The target is a phasin domain-containing protein, or possibly one domain of it.

Target sequence: MSLTNNWDGFLEAVRDGVVVLAKNTVNDAVSQAQNDAQAFIAKTETRLKRWGDALADGVIDLDDFEFLVGGQRDLAQLHALKAIGLAKAQLERFRQGLISLIVTSASEAVGL

Starting nanobody, numbered sequentially rather than by an antibody scheme: EVQLVESGGGLVQAGGSLRLSCVASGISLSSNIGAWYRQPPGNERDWVATILGTLIDYADSVKGRFTVSRDNAKNTLYLQMNSLEPEDTATYYCWDKKHKIWGQGTLVTVSS

A model of the two together, with the target as the first chain:
């Protein structure tokens, strides 16, 4: 199944995973973490759909997808999490975890 | 030895054009993810564009102005930059995912 055709399943998987990620990295700031994850996904939606569809079609493998998504890390500005005064190290752990979660969630959404 | 060498940078007026080249030696670019990044003075490297076969993506800030291409016979990745703006001033790097190597970079300076 393409990522574009299961976009809602992908978004649900990310939302669910952000709950756990927020607990483990940003002091359980779930509301702020969800806002920042949604903002990142919105900024990257066209690219994620295109790369995820290529993943689903076997044009790229999961390692390639991870590299492409990781290249977008600067778009994870994390404004909501920054506003509550979290340490830089916590923000970086969340950013890296978010990229990994997106990769895992996309893999699940396309049936890998 | 495996190497990427960028060239084609220089000083150009706003609105101008430049074509950057990234010549690979010791590796083949034909079946690999190629990427262009740029590092503005005093800043971190930002993603510019990726190419894998016919799958091509650009950062929003350069879309419509920059074009990436590859010439397999010359083992060269290109970045055509049109309608250059002062904020495009940066050292431009090509990157090869398979071997995880960067070139030395080529400086582009856009004057107002």
């Amino acid at each position: 199944m393409s990522l574009t055709n299961n976009w809602d399943g992908f978004l649900e998987a990310v939302r669910d995973g952000v709950v756990v990620l927020a607990k483990n990295t940003v002091n359980d700031a779930v509301s702020q973490a969800q806002n920042d994850a949604q903002a990142f996904i919105a900024k990257t939606e066209t690219r994620l759909k295109r790369w995820g569809d290529a993943l689903a079609d076997g044009v790229i493998d999961l390692d390639d997808f991870e590299f492409l998504v990781g290249g977008q890390r600067d778009l994870a500005q994390l404004h909501a999490l920054k506003a509550i005064g979290l340490a830089k190290a916590q923000l970086e752990r969340f950013r890296q975890g978010l990229i990994s979660l997106i990769v895992t969630s996309a893999s699940e959404a396309v049936g890998l | 030895e495996v190497q990427l060498v960028e060239s084609g940078g220089g000083l150009v007026q706003a609105g101008g054009s430049l074509r950057l080249s990234c010549v690979a030696s010791g590796i083949s670019l034909s079946s690999n993810i190629g990427a262009w990044y740029r590092q503005p003075p005093g800043n971190e490297r930002d993603w510019v564009a990726t190419i894998l076969g016919t799958l091509i993506d650009y950062a929003d800030s350069v879309k419509g102005r920059f074009t990436v291409s590859r010439d397999n016979a010359k083992n060269t990745l290109y970045l055509q930059m049109n309608s250059l703006e002062p904020e495009d001033t940066a050292t431009y790097y090509c990157w090869d995912k398979k071997h995880k190597i960067w070139g030395q970079g080529t400086l582009v300076t856009v004057s107002s």

All structures and effects here are computed, not measured, with each effect resting on how a structure prediction rates the interface.

## Trial 1: D57Y

D57Y, in the binder's CDR2, is expected to reduce affinity. It exchanges a small acid for a large aromatic ring. Neither the starting design nor the variant is placed reliably on the target, so the loss cannot be traced to a contact.

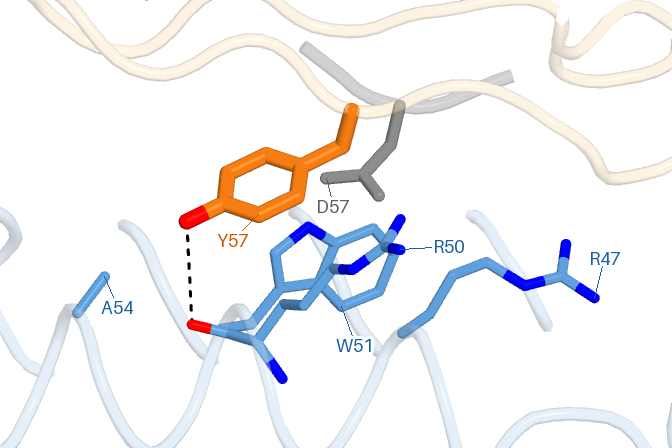
D57Y near target R47, R50, W51 and A54, with the old side chain gray, the new one orange and target residues blue. Throughout, dashed lines are the polar contacts of just the one model drawn; a bond that most other predictions lack is treated as absent in the text.

## Trial 2: L52M/D57K

Together, L52M/D57K in CDR2 are expected to reduce affinity. Methionine keeps position 52 hydrophobic, while lysine reverses the charge at 57. The binding mode remains uncertain, and the two effects cannot be separated.

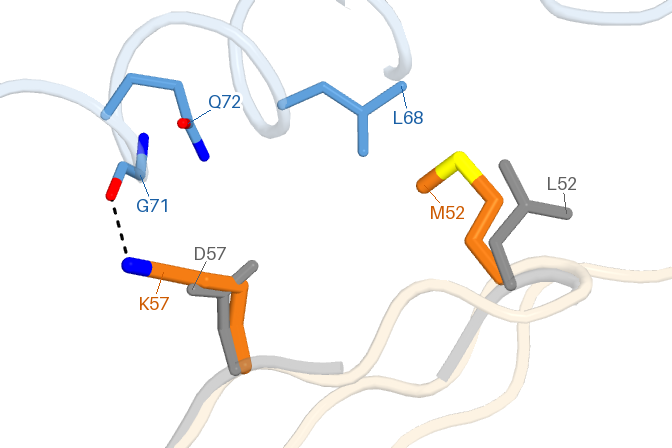
L52M/D57K near target L68, G71 and Q72, with the old binder overlaid on the new pose.

## Trial 3: Y58E

Lower affinity is also expected from Y58E, which replaces a CDR2 aromatic ring with an acid. The model offers no dependable contacts to explain it.

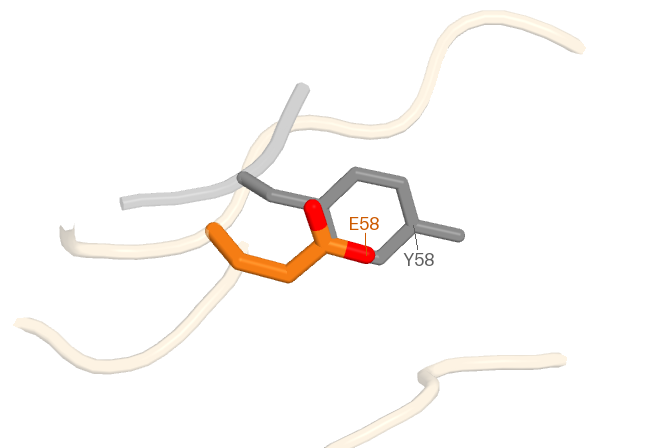
Y58E, with no target residue close enough to draw.

## Trial 4: D57A

D57A is expected to reduce affinity. Alanine removes the carboxylate without adding bulk, which suggests that the aspartate itself is useful, although its partner cannot yet be identified.

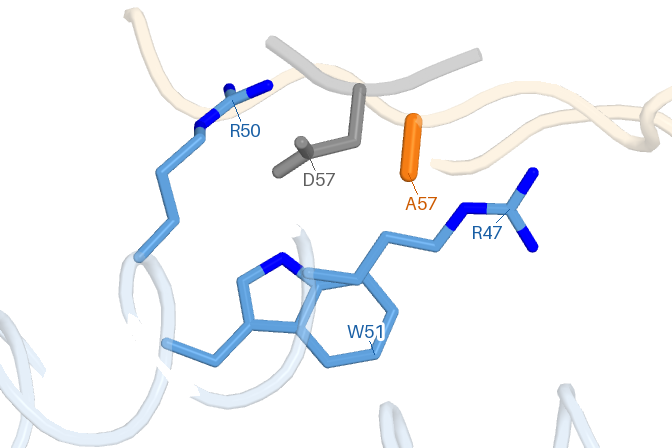
D57A near target R47, R50 and W51.

## Trial 5: I33V

With I33V, predicted affinity is essentially unchanged. This CDR1 side chain loses one carbon and stays branched and hydrophobic. The pose is still unresolved, and the starting design remains the parent.

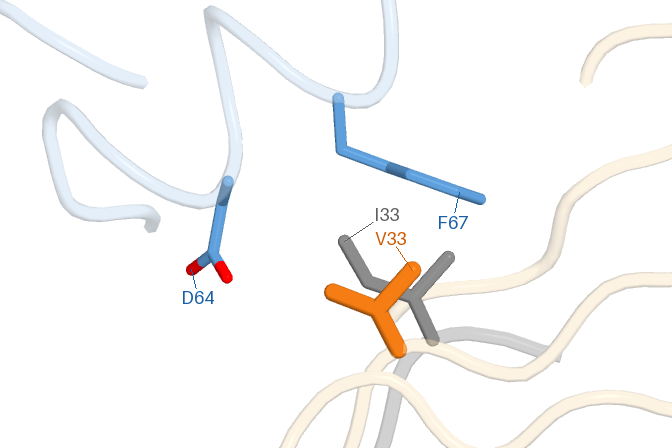
I33V near target D64 and F67.

## Trial 6: L55K

L55K is expected to leave affinity about where it was. A charge replaces a hydrophobic CDR2 side chain, but with docking so uncertain, this says little about what the position needs.

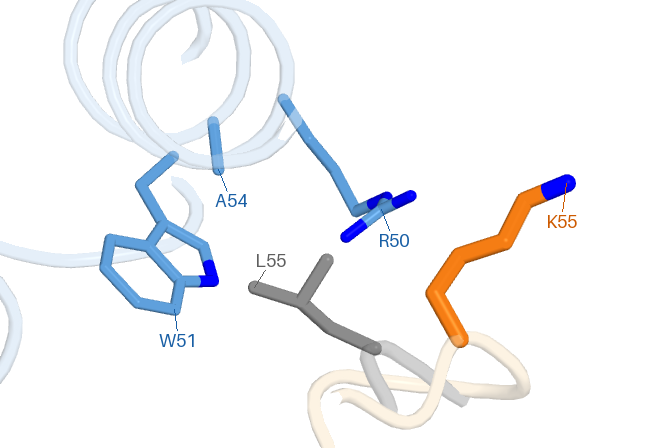
L55K near target R50, W51 and A54.

## Trial 7: S30A

No appreciable change in affinity is expected from S30A. It removes a CDR1 hydroxyl, and the binder still has no well-defined placement.

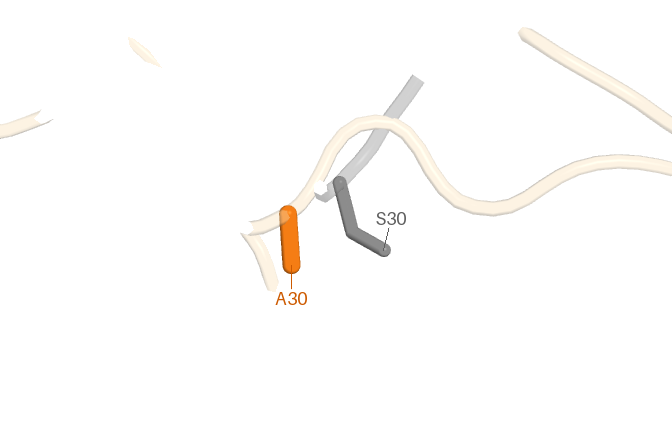
S30A, with no target residue near enough to show.

## Trial 8: L55H/D57N

The CDR2 pair L55H/D57N is expected to reduce affinity. Histidine adds a polar ring, and asparagine keeps the shape of aspartate without its charge. The result fits the other losses at binder position 57, but neither substitution is isolated and no contacts can be trusted.

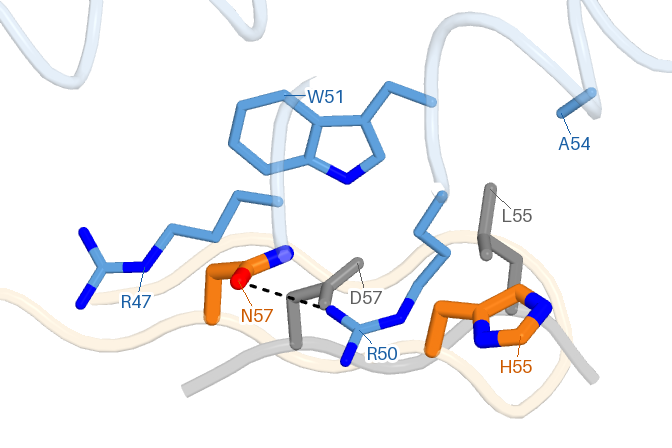
L55H/D57N near target R47, R50, W51 and A54.

## Trial 9: W95I

W95I, in CDR3, is expected to enhance affinity. The model now finds a credible pose, in which binder I95 rests against target F67. A compact aliphatic side chain may fit against that ring where tryptophan is too bulky, though there is no reliable earlier pose for comparison. This variant becomes the parent.

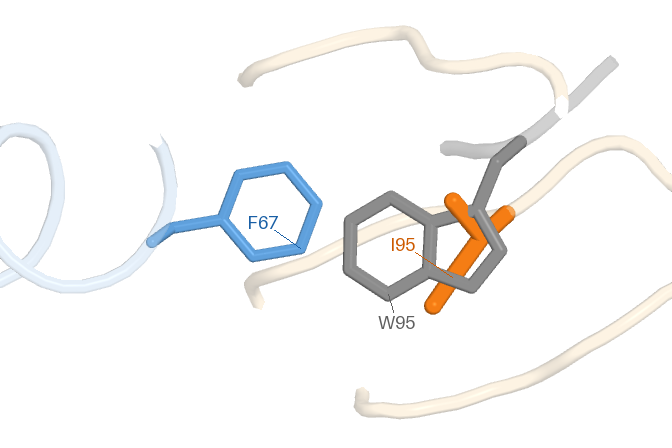
W95I beside target F67.

## Trial 10: L55W

L55W is expected to enhance affinity greatly. Where the leucine lay against target R50, the tryptophan contacts target W51, A54, V59, I60 and L68. These form a hydrophobic patch spanning helix and loop, and the broad indole plausibly covers it as leucine cannot.

The pose also shifts. Binder D46 leaves an unfavorable spot near target D74 and forms a salt bridge with target R47. Binder W47 moves from target G71 and Q72 to W51, and binder Y37 settles against target G71. Some of the gain may come from these framework contacts. L55W is carried forward.

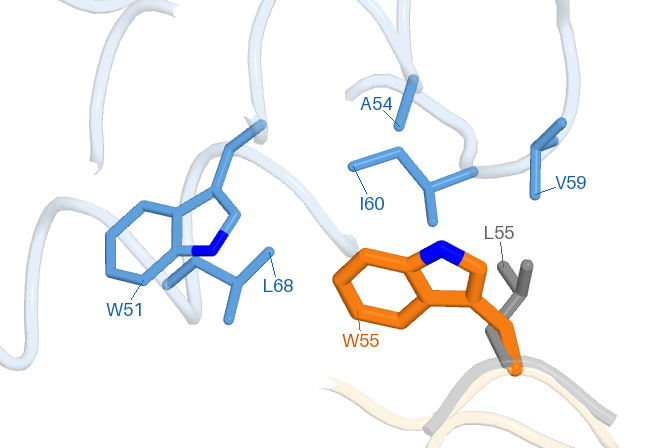
L55W among target W51, A54, V59, I60 and L68, with the old binder overlaid on the new pose.

## Trial 11: T50N/Y58L

Reduced affinity is expected for T50N/Y58L, both in CDR2. Binder T50 touches target F67 and L68, whereas the more polar asparagine keeps only L68. The backbone hydrogen bond from binder position 58 switches from target R50 to R47.

As the pose moves, binder I33 gains target D64 and L68, but the new framework contacts of trial 10 disappear and binder D46 is again near target D74. That reversal may explain the loss, though either substitution could cause it.

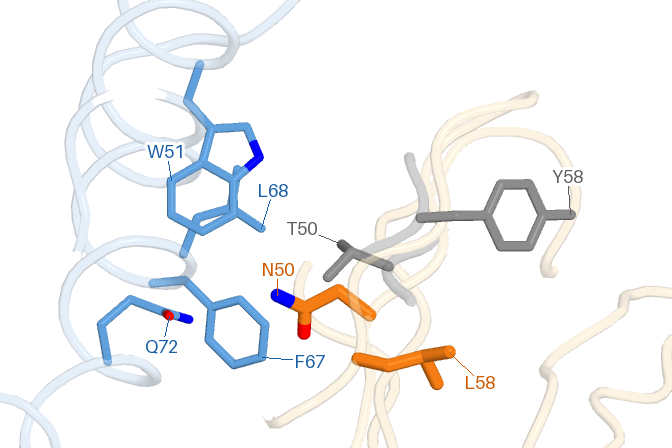
T50N/Y58L with target W51, F67, L68 and Q72.

## Trial 12: L52K/A59Y

L52K/A59Y, in CDR2, is expected to have little net effect on affinity. The lysine keeps leucine's contact with target D64 and adds a salt bridge to it. The tyrosine lies against target R47, which alanine only grazed.

Elsewhere, binder I33 gains target D64 and binder E44 gains target R73. However, binder D46 trades its salt bridge with target R47 for one with R73, and binder K97 loses target D63. Gains and losses may cancel, and the parent is kept.

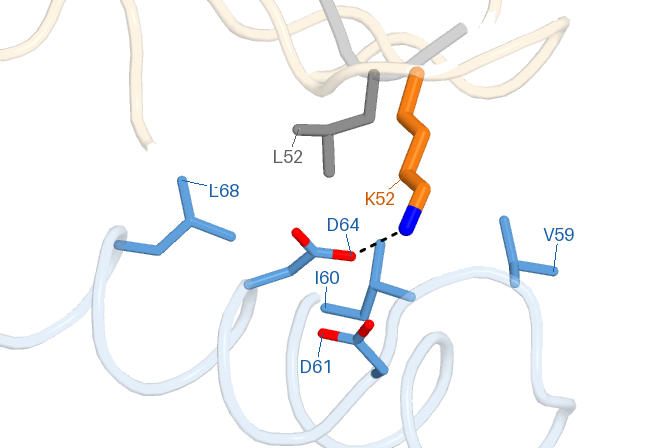
L52K with target V59, I60, D61, D64 and L68.

## Trial 13: T50V/L52K

T50V/L52K is expected to enhance affinity. Valine is close to threonine in shape but has no hydroxyl. It gives up target F67 and keeps L68, a suitably nonpolar partner. Binder K52 again bridges to target D64, while binder I33 gains target D64 and L68, and binder K97 adds a salt bridge to target D61.

The pair appears to match a greasy surface bordered by acids. Neither substitution is tested alone, so the credit belongs to the combination, which becomes the parent.

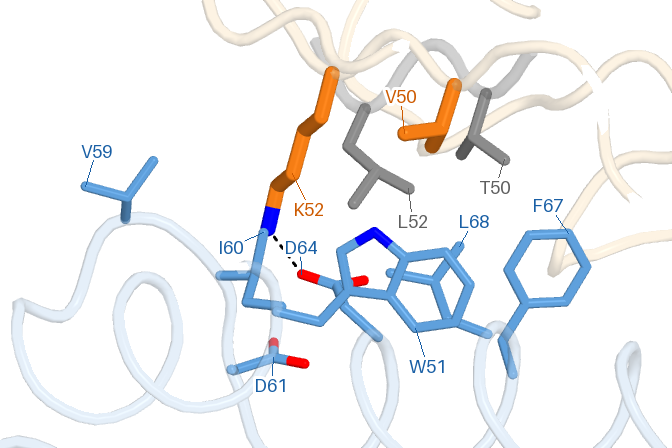
T50V/L52K with target W51, V59, I60, D61, D64, F67 and L68.

## Trial 14: D57S

A drop in affinity is expected from D57S. In the parent, binder D57 lies against target R50, forms a salt bridge with it and accepts a hydrogen bond from target W51. Serine, short and neutral, scarcely reaches either residue, which probably accounts for the loss. Binder K97 also swaps its bridge to target D61 for one to D63.

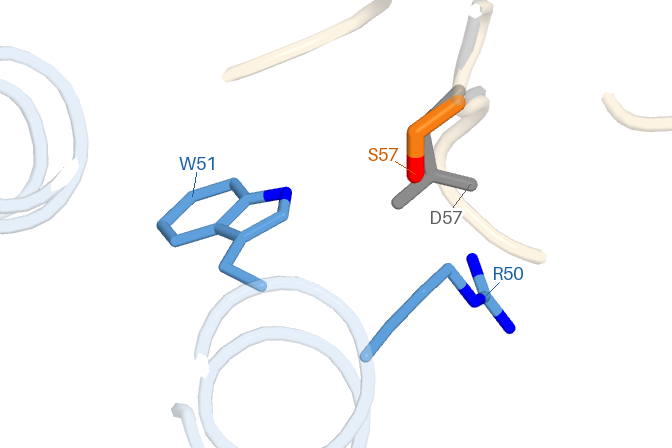
D57S beside target R50 and W51.

## Trial 15: I33L/W55F

I33L/W55F is expected to reduce affinity sharply. Leucine at binder position 33 keeps the same partners, target D64, F67 and L68. Phenylalanine at 55 holds target A54, V59 and I60 but no longer reaches W51 or L68.

Binder A35 also loses target F67, binder Y37 its hydrogen bond to target Q72, and binder K97 its bridge to target D61. Poorer coverage by the smaller ring is a likely cause, but a contribution from I33L cannot be excluded.

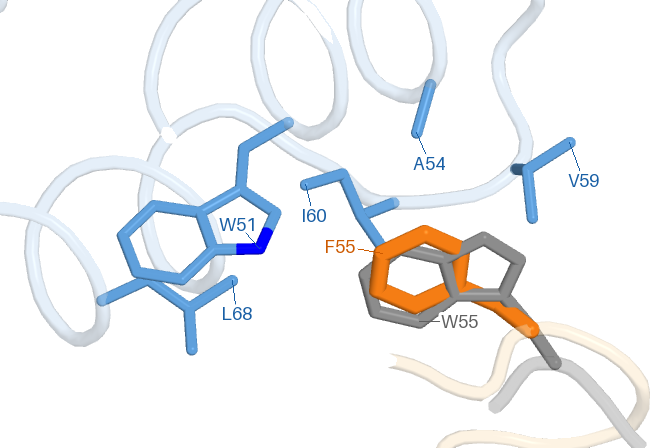
W55F with target W51, A54, V59, I60 and L68.

## Trial 16: D57Y

On the current parent, D57Y is expected to reduce affinity by a large margin. Tyrosine contacts target R47, R50 and W51, but forfeits the salt bridge and the hydrogen bond. Binder A35 loses target F67, and binder W47 loses target R47. Binder Y37 moves its hydrogen bond from target Q72 to the backbone of G71, and binder R45 gains bonds to target D74.

The new contacts evidently do not compensate. As with the other replacements here, the likely problem is the missing carboxylate, perhaps worsened by bulk.

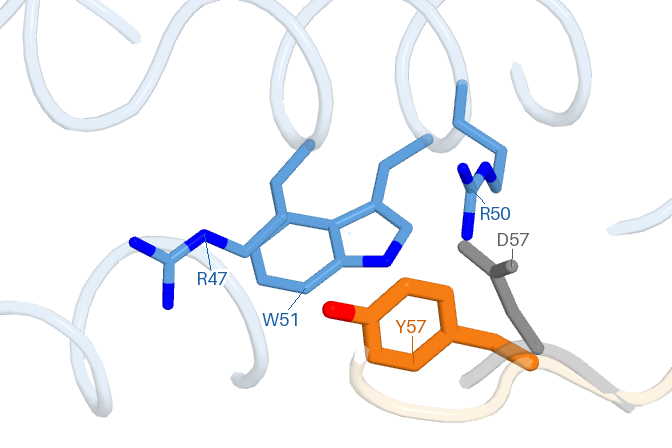
D57Y beside target R47, R50 and W51.

## Trial 17: K97E

The CDR3 charge reversal K97E is expected to reduce affinity. The lysine bridges to target D61 and D64 and lies against target D63 and F67. Glutamate keeps F67 and gains a hydrogen bond to the backbone of D64, but loses both bridges and puts its charge beside that aspartate. This acidic stretch appears to need a positive partner.

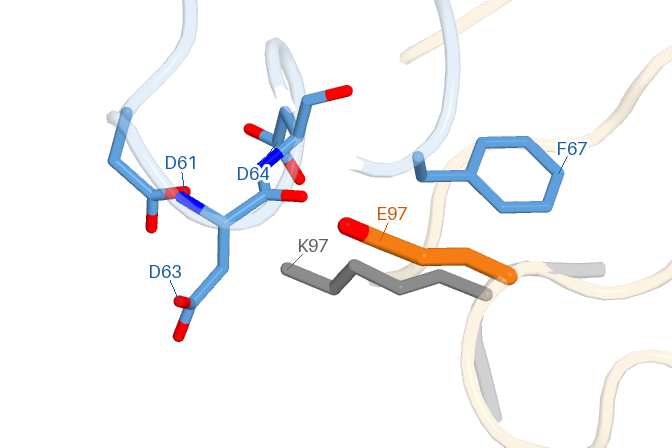
K97E with target D61, D63, D64 and F67.

## Trial 18: I95G

Affinity is expected to fall with I95G. Glycine has almost no contact with target F67. Binder Y37 also loses its hydrogen bond to target Q72, and binder K97 loses target D61 and D63. Taken with trial 9, this suggests that position 95 needs enough side chain to meet the ring, but less than tryptophan.

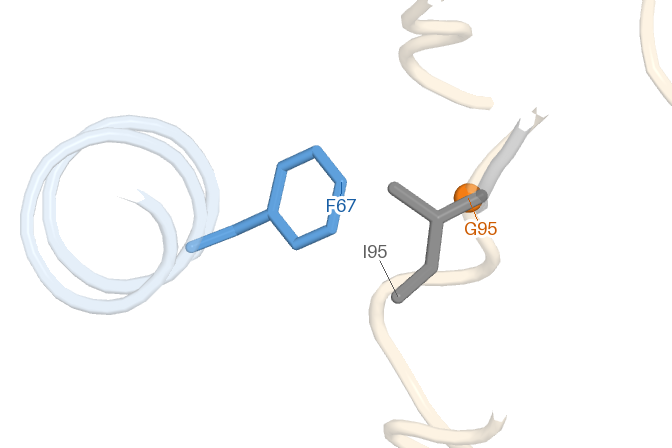
I95G beside target F67.

## The best design and what the target favors

The best design is that of trial 13, carrying T50V/L52K/L55W/W95I. It has a confidently modelled interface and is expected to bind far more strongly than the starting nanobody.

Final sequence: EVQLVESGGGLVQAGGSLRLSCVASGISLSSNIGAWYRQPPGNERDWVAVIKGTWIDYADSVKGRFTVSRDNAKNTLYLQMNSLEPEDTATYYCIDKKHKIWGQGTLVTVSS

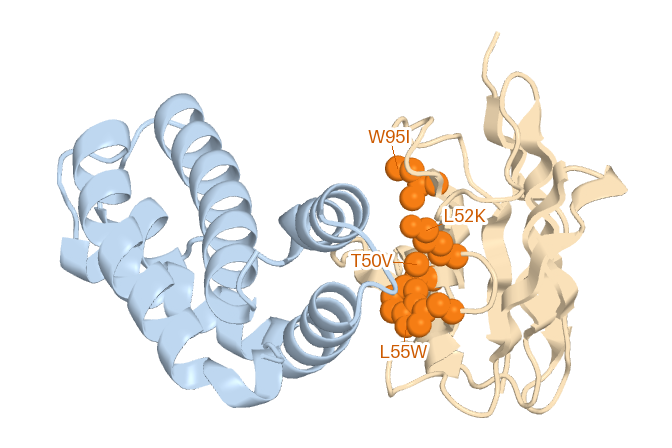
The final complex, with the target pale blue, the binder pale orange and side chains that differ from the start as orange spheres.

The predictions favor a hydrophobic center with matched charges around it. Binder position 55 does best with tryptophan, spanning target W51, A54, V59, I60 and L68. Target F67 and L68 suit compact nonpolar side chains: isoleucine at binder position 95, supported by I33, A35 and V50.

On one side, target R50 and W51 favor aspartate at binder position 57. Framework D60 also bridges to target R50, and framework D46 to target R47. On the other side, target D61 and D64 favor lysine at binder position 97, with binder K52 adding a bridge whose separate value is unknown. Binder Y37, E44 and W47 extend the interface but are untested, as is binder K63, which sits near the like charge of target R50.

The predictions argue against replacing binder D57, placing an acid at 97, or using glycine or tryptophan at 95. Less certainly, they disfavor a smaller ring at 55 and changes that push binder D46 toward target D74.